The binder covered a patch of strands and loops on RelE, an addiction module toxin from Chloroflexota, where exposed hydrophobic side chains lay among basic ones. The structures and binding outcomes described here were all computational predictions, not measurements.

Target sequence: MKIELQYRGQKFNIYAIINDDGRCPSIDFLEQVKQNDPASHKSLVNLYTRHADHGPIKNIRKSRLLRGNLLEFKSRQGDRILYFYLPAGKTILTNGFHKGVPAETEYRKAERMREQFLREGENV

Starting binder: GAEEEEDDDDDDLWDDDDLDEGNADDNDEDNAAWIRMMRSLIRNLAREYARSGSDSEEARRLIAYFRDFLREYQ

Predicted complex (target, then binder):
């Protein structure tokens, strides 16, 4: 499991997790949103780039802490990208989903990705 | 009859997708909630990166950054 730089900001750098099979769940989700709802895609990309350049998003309706070290960016249309923090100013996108799916399942996926990455970052 | 949650959508009106400039309504509760959330995040990061692994010098810098960011906001 590895991370790939998506955007270099003034305060944070945004990375996406890439699984060992080469899939990138967060970016794959963003590609699907771009095809289905371009405004929602633009909103999510604007949120993480503004976060990267300016720091935490000060609108709890657009970004909030879910639990532990797990947070979300949310578009008005109900699309969410989950993320967590690493040291050294890294913001790590894990996976995304549209409202209506079981959010708890997606939260657990994000937490498992984080735990695997922190466990030495080996490609497992 | 489906549930009519459009009123919730009105409460979550699109605020131009800006950081917090121009989103300020006259509602200090959103600001208070955001501050409480940031305090919780700081505690959670401190707990997570105090456990183990390599030296957490960069973790301390991250936590200090969030503390400074929160201090300037207040």
């Amino acid at each position: 499991m590895k991370i790939e730089l998506q955007y270099r900001g003034q305060k944070f750098n945004i990375y996406a997790i890439i699984n060992d099979d080469g899939r990138c769940p967060s970016i794959d989700f963003l590609e699907q949103v771009k095809q289905n709802d371009p405004a929602s895609h633009k909103s999510l990309v604007n949120l993480y780039t503004r976060h990267a350049d300016h720091g935490p998003i000060k609108n709890i309706r657009k970004s909030r802490l879910l639990r532990g070290n797990l947070l979300e960016f949310k578009s008005r249309q109900g699309d969410r990208i989950l993320y967590f923090y690493l040291p050294a100013g890294k913001t790590i996108l894990t996976n995304g989903f549209h409202k209506g799916v079981p959010a708890e399942t997606e939260y657990r996926k994000a937490e498992r990705m984080r735990e695997q990455f922190l466990r030495e970052g080996e490609n497992v | 009859g489906a549930e009519e949650e459009e009123d919730d959508d009105d409460d979550d009106l699109w605020d131009d997708d800006d950081l917090d400039e121009g989103n300020a309504d006259d509602n200090d509760e959103d600001n208070a909630a955001w501050i409480r959330m940031m305090r919780s995040l700081i505690r959670n990061l401190a707990r997570e990166y105090a456990r183990s692994g390599s030296d957490s010098e960069e973790a301390r810098r991250l936590i200090a950054y969030f503390r400074d960011f929160l201090r300037e906001y207040q």

The binder's second helix laid Met37, Leu41 and Leu45 across target Leu65, Leu71 and Tyr85, with Trp34 and Tyr49 on either side. Its third helix brought Phe66 and neighbouring aromatic residues to target Phe12, Pro56 and Lys58. A script chose the binder's mutations, and each mutant was compared with the parent sequence, the best design up to that point.

## Mutant 1

Leu19→Tyr, Met37→Phe and Glu58→Lys ranked worse. In the second helix, flexible Met37 had reached target Ile60, Arg64 and Leu65, whereas the rigid ring met Leu65 and Leu71. In the third, the new lysine only grazed target Pro87 and lost Ala88. Either change could have mattered; loop position 19 made no lasting contact.

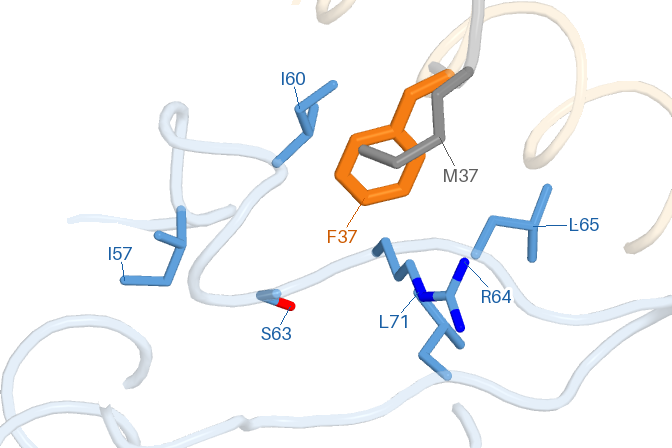
Met37→Phe near target Ile60, Arg64, Leu65 and Leu71, with the old side chain gray, the new one orange and target residues blue. Throughout, dashed lines are the polar contacts of just the one model drawn; a bond that most other predictions lack is treated as absent in the text.

## Mutant 2

Asp30→Glu, Trp34→Gln, Asn44→Thr and Tyr65→Ser gave a large predicted loss, and no reliable complex emerged. Trp34 had lain against target Lys58 and hydrogen-bonded to the Ile57 backbone, Asn44 had bonded to the target's Gly68 backbone, and Tyr65 had covered target Lys11 and Phe12. Removing both rings probably sacrificed much buried surface.

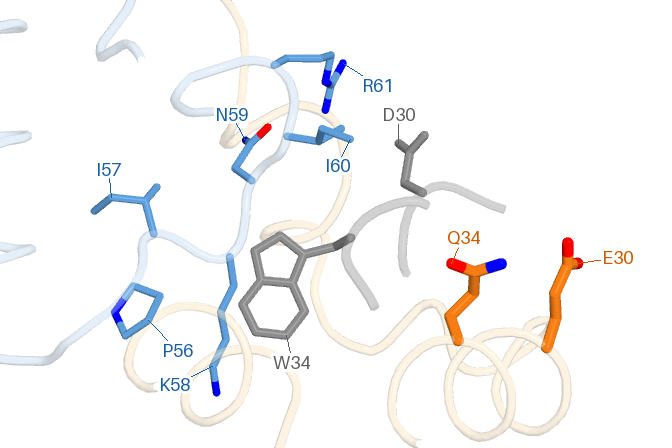
Trp34→Gln and Asp30→Glu, laid onto the parent's pose, near target Ile57, Lys58 and Arg61.

## Mutant 3

Asp20→Asn, Phe66→Tyr and Phe69→Trp were strongly disfavored by the calculation. Phe66 had nestled among target Phe12, Pro56 and Tyr85, but in the shifted pose tyrosine held none of them. Trp69 kept target Lys58 and lost Pro56. The added hydroxyl and larger ring may have crowded the third helix's seat.

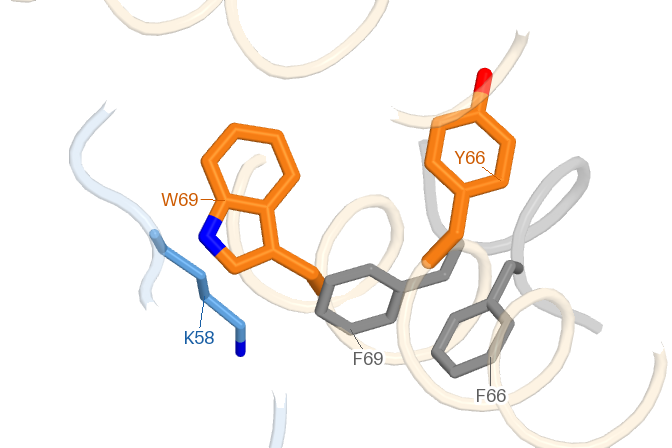
Phe69→Trp and Phe66→Tyr beside target Lys58, with the old binder laid onto the new pose.

## Mutant 4

With Asp15→Asn, Asp20→Gly, Tyr49→Leu and Phe69→Tyr, the design was less likely to bind, by the model. Tyr49 had rested on target Pro87 and hydrogen-bonded to the Tyr85 backbone; leucine did neither. Tyr69 gained a hydrogen bond to the target's Pro56 backbone but left Lys58, and both loop mutations gave up faint contacts.

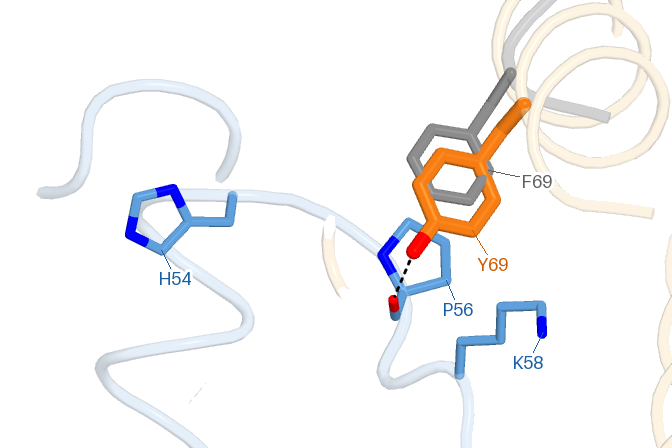
Phe69→Tyr near target His54, Pro56 and Lys58.

## Mutant 5

Met38→Phe, Asn44→Ser and Phe66→Glu ranked far worse, leaving the binder without a dependable placement. Met38 and Phe66 had both touched target Pro56. Burying a carboxylate in that hydrophobic cluster would be costly, though the bulkier ring at 38 or the shorter reach of Ser44 could also have contributed.

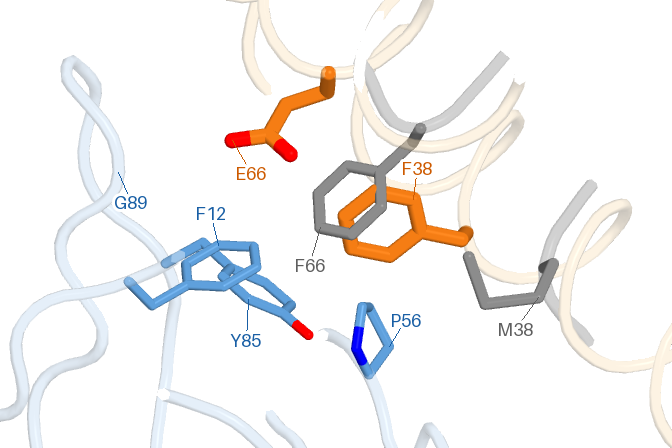
Phe66→Glu and Met38→Phe near target Phe12, Pro56 and Tyr85.

## Mutant 6

Leu41→Gln, Tyr49→Ile, Leu62→Val and Phe69→Val led to a large predicted loss. The model could not place this mutant with confidence. Leu41 had sat among target Leu65, Leu71 and Tyr85, an unpromising site for a polar amide. The other mutations shrank side chains that had covered target Pro87, Phe12 and Pro56, and their β-branching may have unsettled the helices.

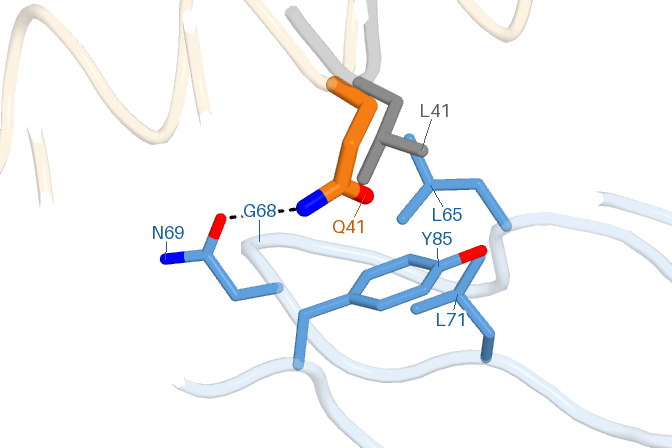
Leu41→Gln near target Leu65, Leu71 and Tyr85.

## Mutant 7

Asp15→Tyr, Asp17→Leu, Trp34→Leu and Leu41→Ile were heavily disfavored by the calculation, which found no convincing pose. Leucine could not reproduce Trp34's hydrogen bond to target Ile57, while isoleucine moved the branch at 41 closer to the backbone. Preserving hydrophobicity at those sites was apparently not enough, although the loop also lost acids near target Arg61 and Lys62.

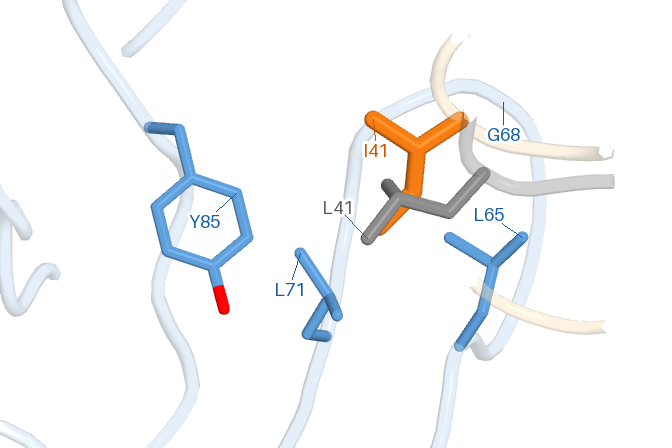
Leu41→Ile near target Leu65, Leu71 and Tyr85.

## Mutant 8

Asp15→Asn, Asp17→Asn, Glu58→Asp and Phe69→Tyr left the ranking essentially unchanged. Asp58 stayed against target Pro87 and Ala88, and Tyr69 bonded to the target's Pro56 backbone while keeping Lys58. Since mutant 4 shared Asn15 and Tyr69, its loss more plausibly arose from Leu49 or Gly20.

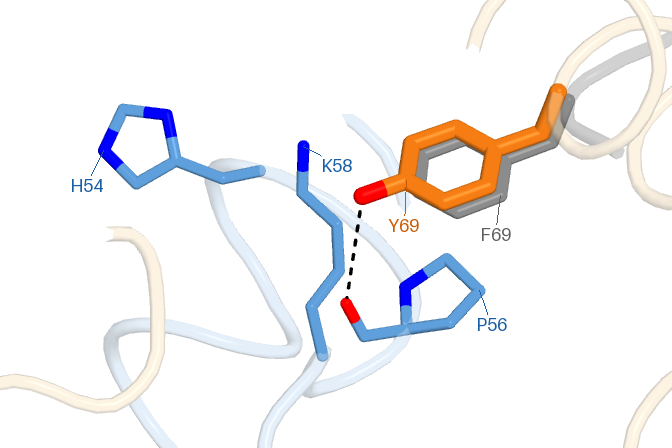
Phe69→Tyr beside target Pro56 and Lys58.

## Mutant 9

Asp17→Ile, Leu19→Phe, Leu62→Glu and Tyr73→Trp brought no clear predicted gain or loss. Position 62, in the third helix, traded target Phe12 for Pro87 and hydrogen bonds to the Ala88 and Gly89 backbone. Those may have offset the disappearance of Tyr49's hydrogen bond. Trp73 stayed on target Lys58.

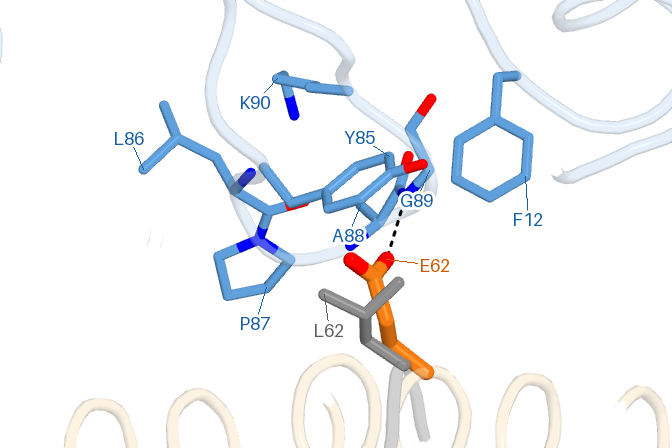
Leu62→Glu near target Phe12, Pro87, Ala88 and Gly89.

## Mutant 10

Asp15→Tyr, Asp30→Met, Leu41→Phe and Phe66→Tyr made binding much less likely, by the model. No trustworthy pose remained. Both aspartates had only brushed target Arg61, whereas Leu41 and Phe66 had flanked target Tyr85. The hydroxyl at 66, shared with mutant 3, was a reasonable suspect.

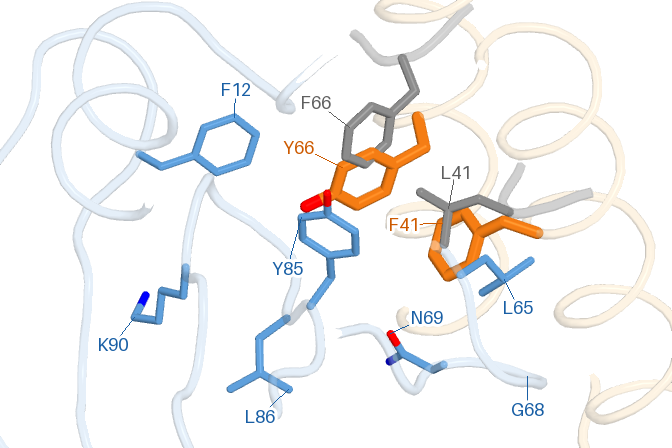
Leu41→Phe and Phe66→Tyr near target Phe12, Leu65 and Tyr85.

## Mutant 11

Leu19→Arg, Leu41→Phe and Tyr49→Trp ranked about level with the parent sequence. Phe41 retained target Leu65, Leu71 and Tyr85, so the site could accept a ring, which pointed to other causes in mutant 10. Trp49 lost the backbone hydrogen bond but spread over target Tyr85, Leu86 and Pro87.

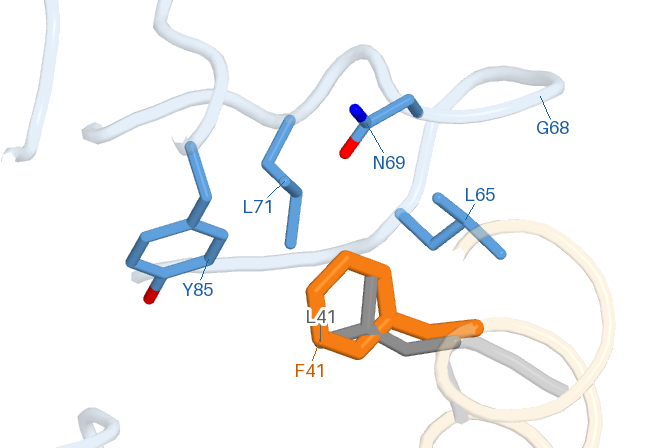
Leu41→Phe among target Leu65, Leu71 and Tyr85.

## Mutant 12

Asp18→Leu, Asp25→Lys and Leu41→Pro produced a large predicted loss and no credible complex. Neither loop aspartate had held the target. Proline was the likeliest cause: lacking a backbone NH, it would disrupt the second helix while withdrawing leucine from target Leu65, Leu71 and Tyr85.

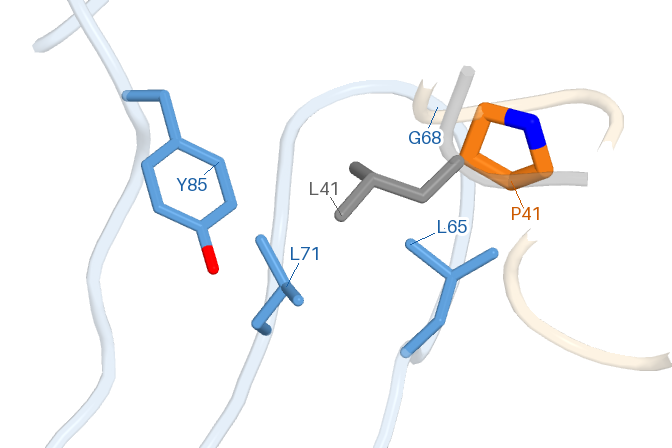
Leu41→Pro near target Leu65, Leu71 and Tyr85.

## Mutant 13

Trp14→Tyr, Asp15→Asn and Ala33→Arg were favored by the calculation, and all three entered the parent sequence. In the second helix, Ala33 had scarcely reached target Ile60, while arginine's long aliphatic stem could lie against it. In the loop, Tyr14 made no lasting contact and Asn15 grazed target Arg76. The pose also shifted, bringing binder Ala59 onto target Pro87, so the credit could not be assigned.

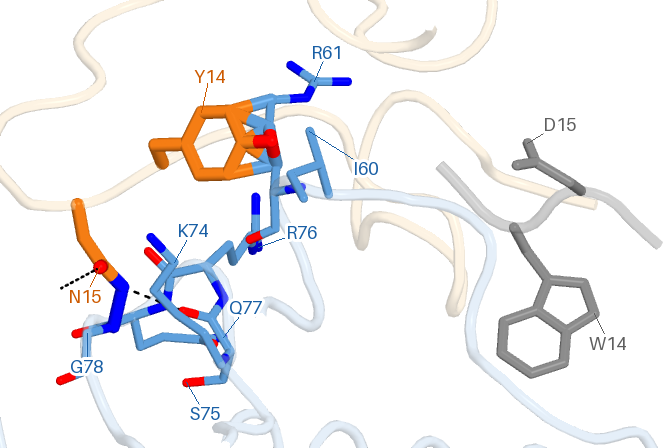
Asp15→Asn and Trp14→Tyr near target Arg61 and Arg76, with the old binder laid onto the new pose.

## Mutant 14

With Glu3→Asp, Asp9→Glu and Phe69→Glu, the ranking hardly moved, and the parent sequence stood. Positions 3 and 9 had no persistent target contact. Glu69 still touched target Pro56 and formed a salt bridge with Lys58, suggesting that charge pairing could substitute for a ring against this lysine.

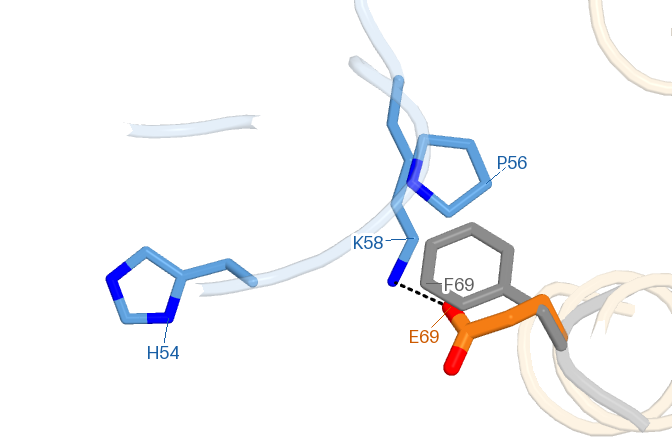
Phe69→Glu beside target Pro56 and Lys58.

## Mutant 15

Leu45→Thr, Tyr49→Asn, Asp55→Leu and Tyr73→Trp ranked far worse. Leu45 had covered target Asn69 and Tyr85, but threonine only brushed Asn69, and Asn49 lost hold of target Tyr85 and Pro87. With Trp73 tolerated earlier and Asp55 marginal, the smaller, more polar pair in the second helix seemed the probable cause.

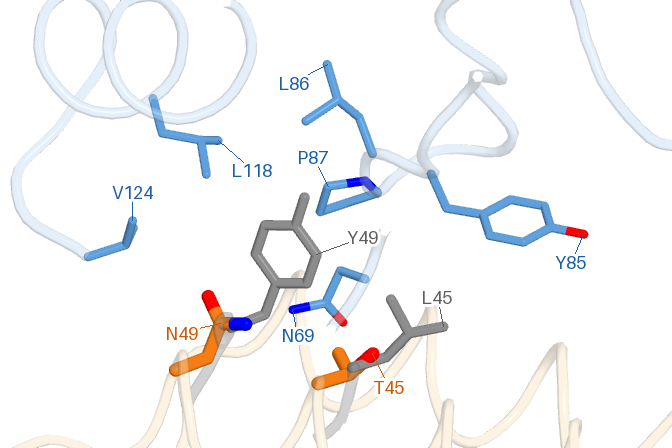
Tyr49→Asn and Leu45→Thr near target Asn69, Tyr85 and Pro87.

## Mutant 16

Asp12→Glu, Leu19→Gln, Ser40→Arg and Tyr49→Phe yielded a predicted gain, and all were carried forward. In the second helix, Arg40 lay against target Leu65, which serine had hardly reached. Phe49 gave up the hydrogen bond to target Tyr85 but covered Leu86 and Pro87, suggesting that the ring mattered more than the hydroxyl. Glu12 and Gln19 made no lasting contact; no mutation was tested alone.

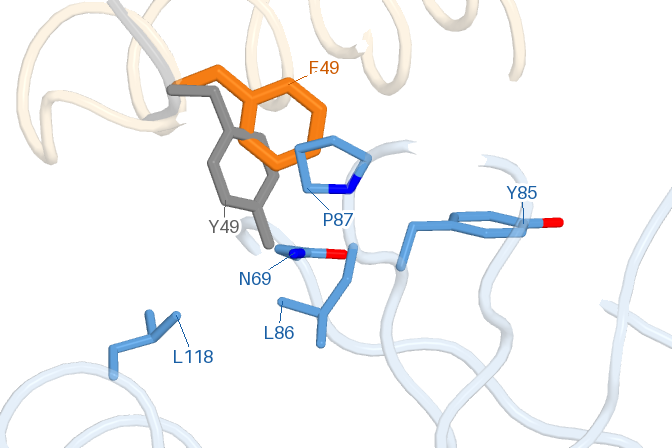
Tyr49→Phe near target Tyr85, Leu86 and Pro87.

## Mutant 17

Glu21→Ile, Gly22→Asn and Ser52→Arg were neither favored nor disfavored, and were not kept. Ile21, in the loop, found target Arg50, and Arg52, in the second helix, reached target Leu118. Binder Glu48, however, lost its salt bridge with target Arg114, perhaps cancelling any benefit.

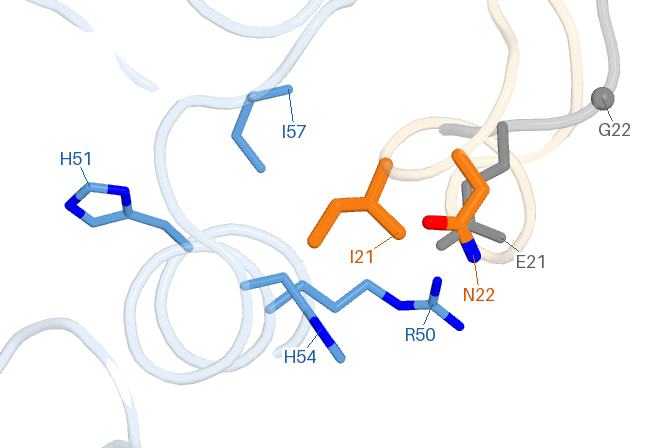
Glu21→Ile and Gly22→Asn near target Arg50, with the old binder laid onto the new pose.

## Mutant 18

Glu5→Lys, Asp10→Val, Phe66→Leu and Phe69→Glu ranked about the same as the parent sequence. Leu66 lost target Phe12 and Tyr85 and only grazed Pro56, but binder Leu62 moved onto Tyr85 and Glu69 again paired with target Lys58. These adjustments may have compensated, with leucine keeping the site nonpolar.

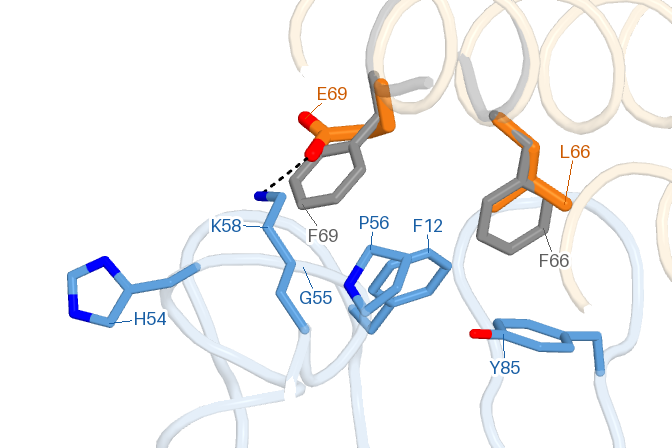
Phe69→Glu and Phe66→Leu near target Phe12, Pro56, Lys58 and Tyr85.

## What the target wanted

Mutant 16 was the best design overall. It ranked far better than the start, and its interface was predicted with confidence. It carried Asp12→Glu, Trp14→Tyr, Asp15→Asn, Leu19→Gln, Ala33→Arg, Ser40→Arg and Tyr49→Phe.

Final binder: GAEEEEDDDDDELYNDDDQDEGNADDNDEDNARWIRMMRRLIRNLAREFARSGSDSEEARRLIAYFRDFLREYQ

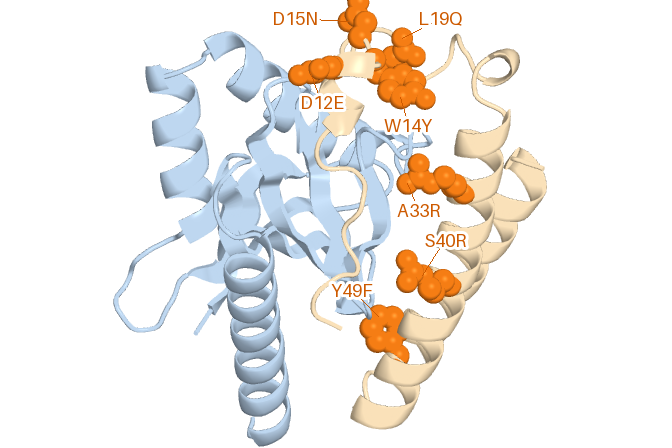
The final complex, with the target pale blue, the binder pale orange and side chains that differ from the start as orange spheres.

Because mutations came in groups, these preferences were inferences. The predictions favored a hydrophobic face on the binder's second helix: methionine at 37, leucine or phenylalanine at 41 and leucine at 45, covering target Leu65, Leu71 and Tyr85. Position 49 suited an aromatic ring over target Pro87. Trp34 and Asn44 supplied hydrogen bonds to the target backbone, and every mutant replacing either ranked far worse. At the margins, the best design set arginines 33 and 40 against target Ile60 and Leu65, and paired Asp30 and Glu48 with target Arg61 and Arg114.

In the third helix, the predictions favored a nonpolar residue at 66, phenylalanine or leucine, near target Pro56, while position 69 accepted phenylalanine, tyrosine or glutamate beside target Lys58. They argued against proline or glutamine at 41, small polar residues at 45, nonaromatic residues at 49, and a hydroxyl or charge at 66.